A minibinder against a Desulfuribacillus flagellar protein

The binder covered a mostly helical patch of a flagellar protein from Desulfuribacillus, where phenylalanine, isoleucine and methionine side chains formed a greasy surface edged by polar and charged residues.

Target sequence: MSYDICSICGRFYAKDGQSYCGECRDKDKKEFNKLRTLVKQRPGILAFEASNQTGIPINTIMRYVKERRIYIAGDGKDSGKIYFRDTLPEDSRKRRWTND

Starting binder, 93 residues: SLRRMRQLLEGLMNLLRQYRNASPEIREFIKEQMEQALRMMMEGIPGLGALRREVERNRRGLEELLRKSPKRSRARRRLMRAFRRFMRMYRNQ

Folding the sequences together gives this model.
Amino acid sequence: MSYDICSICGRFYAKDGQSYCGECRDKDKKEFNKLRTLVKQRPGILAFEASNQTGIPINTIMRYVKERRIYIAGDGKDSGKIYFRDTLPEDSRKRRWTND
Amino acid sequence: SLRRMRQLLEGLMNLLRQYRNASPEIREFIKEQMEQALRMMMEGIPGLGALRREVERNRRGLEELLRKSPKRSRARRRLMRAFRRFMRMYRNQ
């Protein structure tokens, strides 16, 4: 009935509550899995390091933050480090680059 | 090591490249990431007394490389200006 515009490629797709069309969802899933695997192998990796090693643009990493799929610490010595929800240190209560 | 330093410099150049076309929010994030990259470069350099000089040496080397590459003149000049601005902001911390 109604359609949305894919926020990645700009194509119309049938509204299903998702922000991406099916093709972009598949690409995004593969890309995010590369990031997740790298972060699990190297806890404490910085976002720019992860971007360089995976080829994922910084803009895409920030999209993941806005979607609450990753968190970026805002503390002094830990500033810029990538965490997942279950790995975020308890003392990093103020997260940078979040939509909260 | 020299290999690690080269990797950090490549990361800085990639961040600077993305900085020019980024939204204000993304620019702020890139600035923080560049500060972390510079901090890592400083930690990898022996001796605290050489720290500021080594940062300036890397800046001058990047400027020289861009100047000698006329195929990239306009885009690289804008990138170099962004890098110089970043170094100024870093020093004012």

Binder helices 1 and 2 lay across target F48, I58 and M62. The structures and binding effects below, however plausible, were computed and not measured. Each mutant was made from, and compared with, the best design so far, called the template.

The first mutant combined E28K, E32Q and Q33N in helix 2. E28 had no stable target contact, E32 lay against target W97 and hydrogen-bonded to it, and Q33 touched target F48 and hydrogen-bonded to its backbone. My read on the prediction: probably a loss in affinity. The mutant could not be placed reliably on the target. Shortening Q33 may have broken its bond, but no replacement was tested alone.

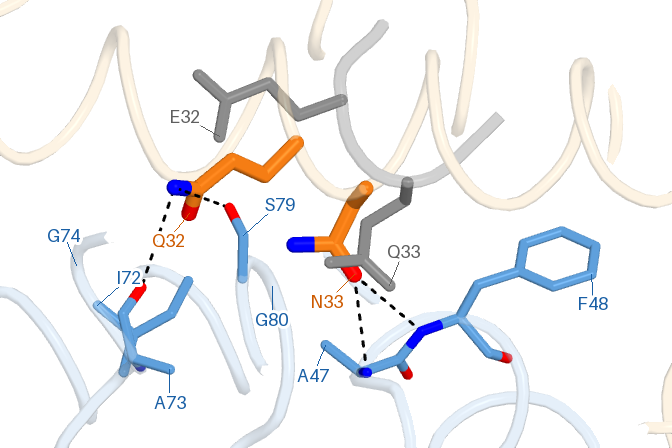
Q33N and E32Q near target A47, F48 and I72, with old side chains gray, new ones orange and target residues blue. These views use one predicted model apiece and draw its polar contacts as dashes; a bond that most other predictions lack is treated as absent in the text.

Next came G11A in helix 1 and Q36R in helix 2. G11 had grazed target F48 and N52, and Q36 target L46 and S79. Basically, the pair pushed predicted binding upward, and this mutant became the template. A11 settled against target F48 and N52. R36 reached target L46, F48, S79 and G80, hydrogen-bonding to the side chain and backbone of S79, although binder Q33 lost its backbone bond. Either larger side chain may have helped by filling unused space.

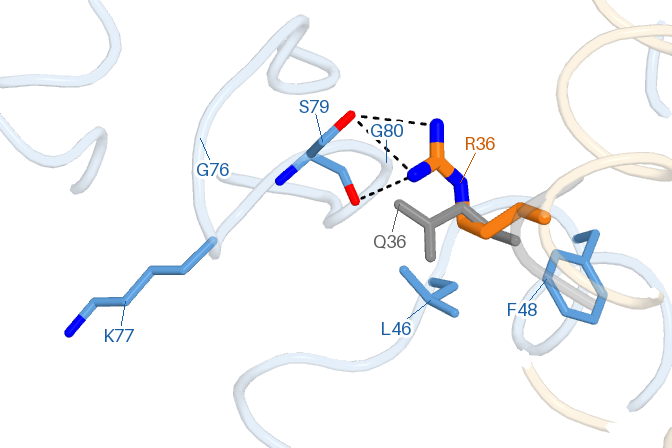
Q36R near target L46, F48, S79 and G80.

A22L changed a binder loop residue with no lasting target contact. Relative to the template, it made a far poorer predicted binder. No dependable bound arrangement emerged, and the contacts did not explain the loss.

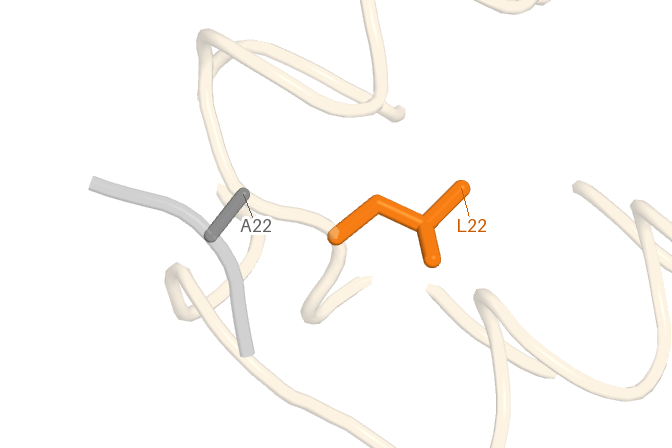
A22L laid onto the earlier design's pose, with no target residue close enough to draw.

E28K and Q33N were then tried as a pair. In this template, E28 had no steady partner and Q33 rested on target F48. Put simply, the mutant was predicted to stick far less tightly. Its placement was uncertain. Asparagine may have been too short to reach well, though the charge reversal at position 28 could also have mattered.

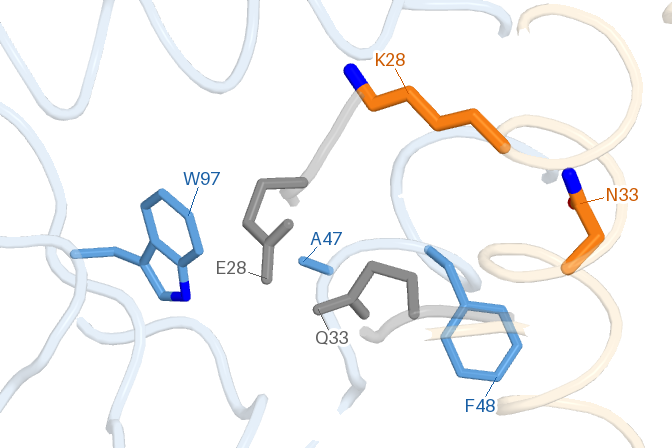
Q33N and E28K laid onto the earlier design's pose, near target A47, F48 and W97.

I26R and A37K replaced helix 2 residues that touched target M62 and F48, respectively. The prediction for this pair: a much worse binder. No convincing complex was found. One or both long, charged side chains probably suited these greasy surroundings badly, since burying a charge strips away its water.

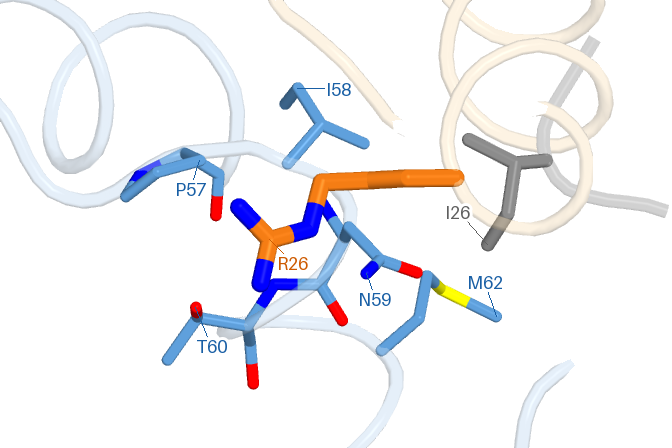
I26R laid onto the earlier design's pose, near target I58, N59 and M62.

N58M altered a helix 4 residue that made no regular contact with the target. By the prediction, it probably improved binding greatly, and it joined the template. The methionine made no regular contact either. Elsewhere, binder F29 picked up target A47, and binder N14 lost a hydrogen bond to target N52. These shifts hardly explained so large a gain. Methionine favors helices more than asparagine does, so it may have steadied the fold.

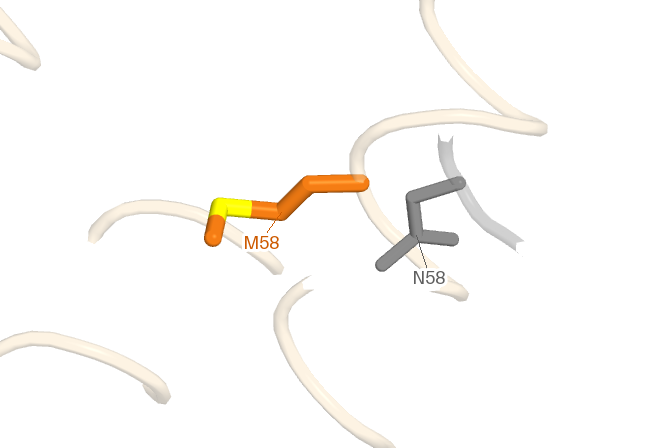
N58M, with no target residue near enough to show.

E28M and A37V followed in helix 2, where E28 lacked a stable target partner and A37 touched target F48. Here my read on the computed result was probably no real difference, so the template stayed. M28 found no partner and V37 still met F48. At target N52, binder N14 regained its bond while A11 lost contact. Position 37 apparently had room for a slightly larger nonpolar group.

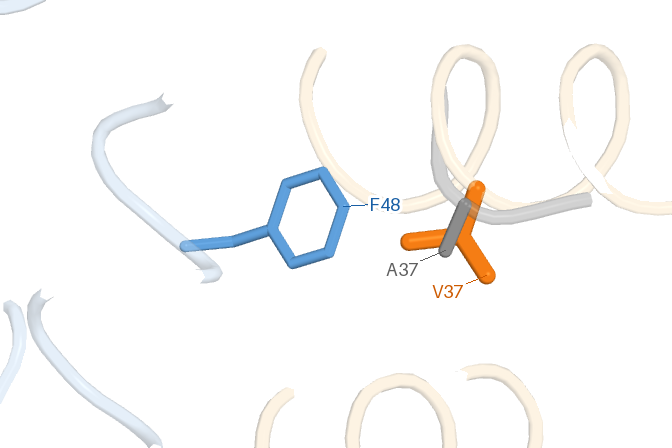
A37V beside target F48.

F29K replaced the helix 2 ring that sat among target A47, I58, M62 and I72. Basically, it moved modelled binding downward. K29 kept only M62. Binder I26 gained contact with target N59, while R36 lost its bond to the target S79 side chain. A slender, charged lysine probably could not cover this broad hydrophobic patch as the ring had.

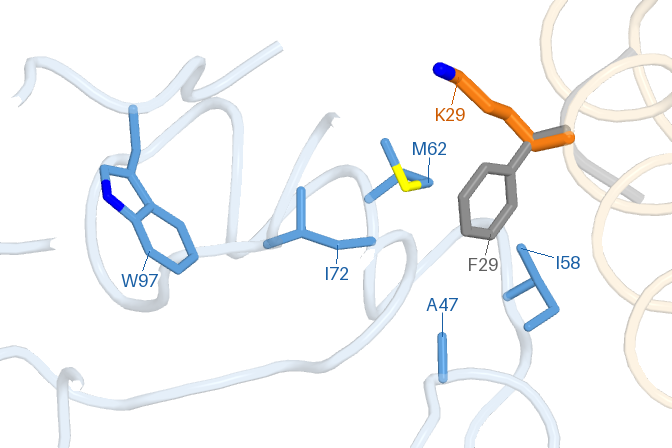
F29K among target A47, I58, M62 and I72.

Another mutant carried E10Q, Q33M and R36E. E10, in helix 1, had brushed target N52. Q33 and R36 both touched target F48, with Q33 again bonded to its backbone and R36 bonded to target S79. Against the template, this was predicted to be a far poorer binder, with no trustworthy placement. Methionine cannot donate glutamine's hydrogen bond, nor glutamate arginine's, so either replacement could have been responsible.

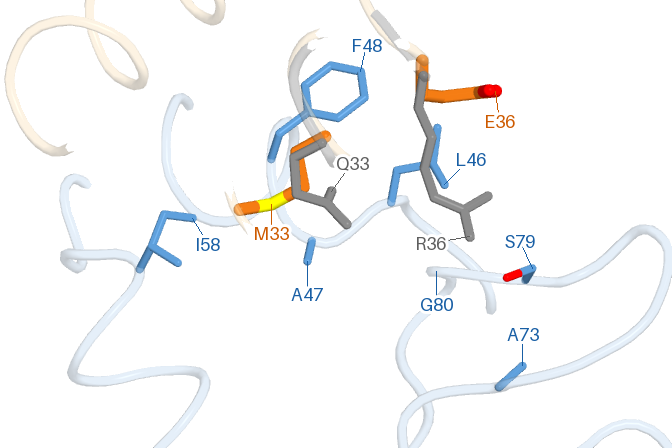
R36E and Q33M near target L46, F48 and S79.

L8Q and E28D changed a helix 1 leucine lying on target F48 and a helix 2 glutamate without a steady partner. Put simply, the binder was expected to hold on much less tightly. Yet Q8 still touched F48 and added packing and a hydrogen bond with target E49, while D28 stayed unengaged. Binder E25 and R36 gained contacts, and F29 lost target A47. A new polar bond may have been poor compensation for leucine's greasy surface, although aspartate could also have weakened helix 2.

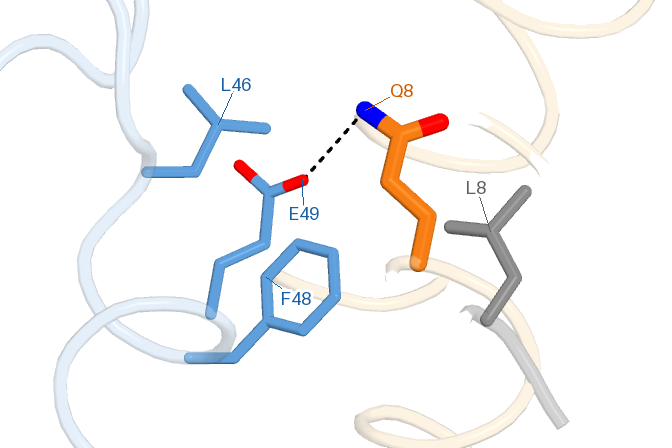
L8Q near target L46, F48 and E49.

E10Q was next combined with G49R in helix 3 and L65V in helix 4. E10 only skimmed target N52, and the others had no persistent target contact. The computed verdict: a better binder, which became the template. Q10 now packed against N52, R49 and V65 remained off the interface, and binder R4 lost both its salt bridge to target E49 and its closeness to the like-charged R42. The gain might have come from Q10 or from effects within the binder, such as replacing a flexible helical glycine.

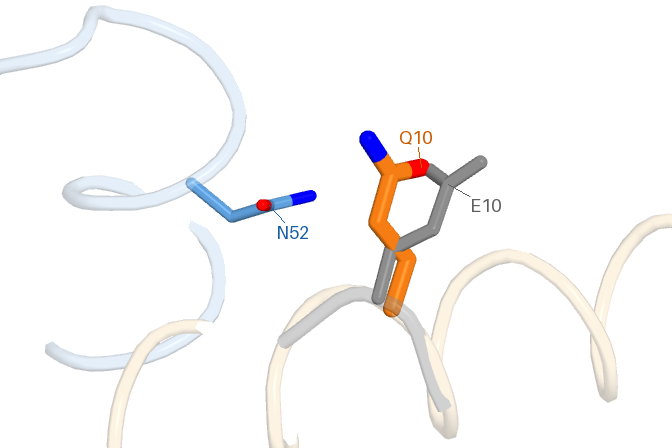
E10Q beside target N52.

L15A and A22L came together. L15, in helix 1, spanned target F48 and I58, while loop residue A22 had no firm contact. In the model, the pair probably impaired binding severely. No clear bound position emerged. Lost hydrophobic packing was a plausible cause, but A22L had already been damaging alone.

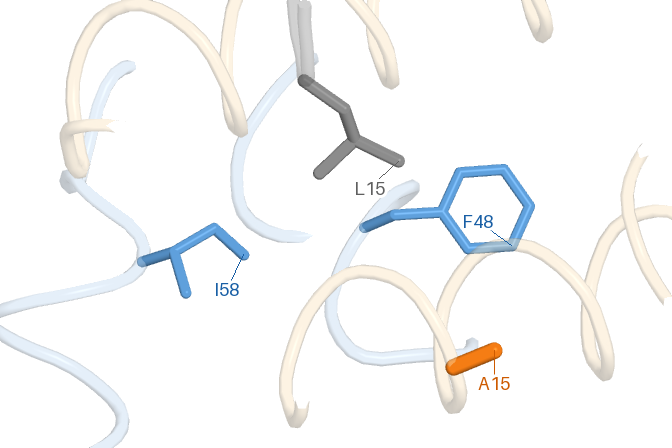
L15A laid onto the earlier design's pose, near target F48 and I58.

The next replacements were A11V, A37F and R74E. Both alanines touched target F48, A11 also met target N52, and R74 in helix 5 had no stable contact. My read on this prediction: probably a large loss in affinity. The binder's position was unresolved. Crowding around F48 seemed possible, though the distant charge reversal could not be excluded.

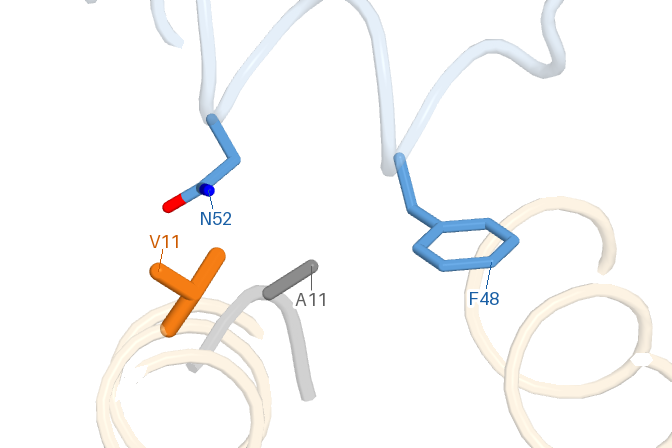
A11V laid onto the earlier design's pose, near target F48 and N52.

Q10H, L15E and A37V were also made together. Q10 had touched target N52, L15 target F48 and I58, and A37 target F48. Basically, the set drove predicted binding sharply downward and left no reliable complex. Since A37V had been tolerated in another mutant, I suspected the charge placed on a greasy surface at position 15, without ruling out the histidine.

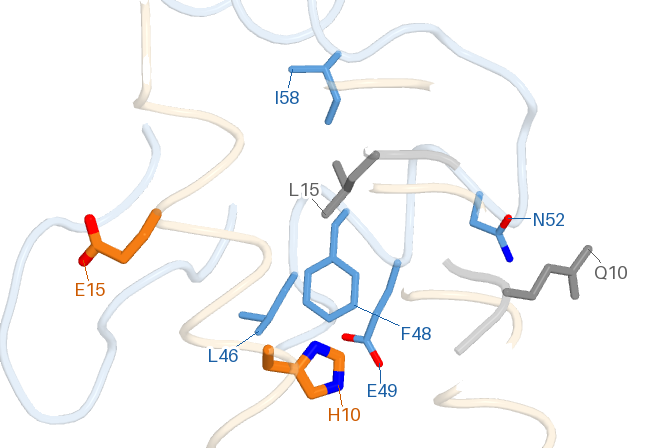
L15E and Q10H laid onto the earlier design's pose, near target F48, N52 and I58.

L15A was then tried alone, changing the leucine that bridged target F48 and I58. Relative to the template, it gave a far poorer modelled binder. A15 scarcely reached I58, and binder L8, Q10 and F29 lost contact with target F48, N52 and A47, respectively. New contacts from binder R4 and A11 to target E49 evidently did not compensate. Leucine's bulk probably both filled the interface and kept its neighbors seated.

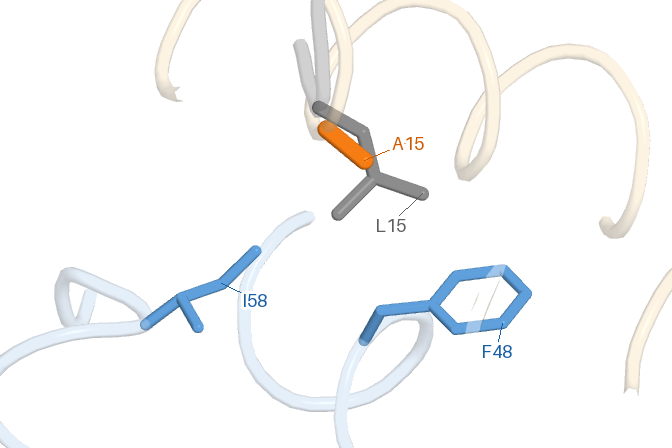
L15A near target F48 and I58.

Q18N, F29W and R74P changed helices 1, 2 and 5. Q18 had touched target I58 and hydrogen-bonded to its backbone and to target S51. F29 covered target A47, I58, M62 and I72, and R74 had no steady partner. As computed, the trio probably impaired binding greatly. N18 kept its packing but lost its bonds, W29 kept the old ring's partners, P74 stayed unengaged, and binder Q33 lost its backbone bond. The shorter amide or a proline-disrupted helix could have explained the loss, and tryptophan's own effect remained unknown.

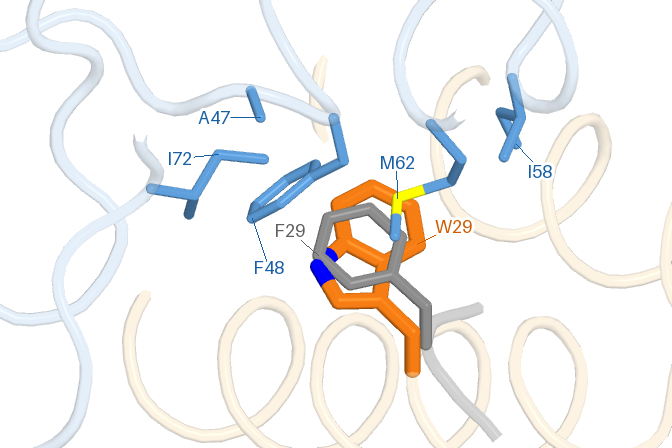
F29W among target A47, I58, M62 and I72.

The best design carried E10Q, G11A, Q36R, G49R, N58M and L65V. It had a confidently modelled interface and was predicted to bind far better than the start.

Final sequence: SLRRMRQLLQALMNLLRQYRNASPEIREFIKEQMERALRMMMEGIPGLRALRREVERMRRGLEEVLRKSPKRSRARRRLMRAFRRFMRMYRNQ

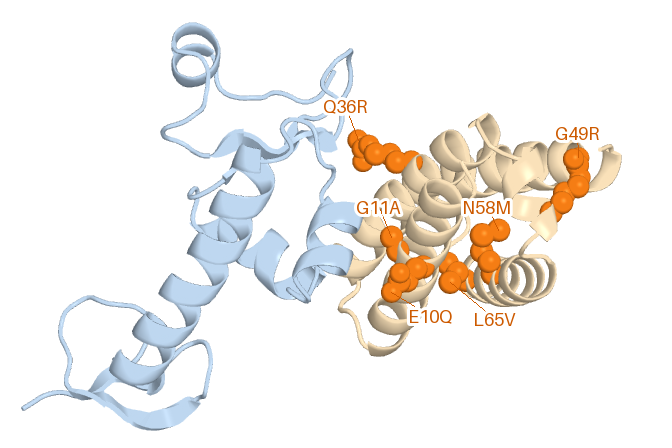
The whole final complex, with the target pale blue, the binder pale orange and side chains that differ from the start as orange spheres.

The predictions favored a binder that covered target F48, I58 and M62 with nonpolar side chains. The clearest evidence supported a bulky leucine at binder position 15 and a phenylalanine at 29. Combined replacements suggested keeping L8 and I26 hydrophobic, alanine at 11, and alanine or valine at 37. Around this core, the favored designs had polar side chains long enough to reach their partners: Q18 and Q33 to the target backbone, R36 to target S79, and Q10 to target N52. Away from the interface, methionine at binder position 58 was favored and leucine at 22 was not. The changes to avoid, by these predictions, were charging or hollowing out the hydrophobic core and, less certainly, crowding target F48 or shortening the hydrogen-bonding glutamines.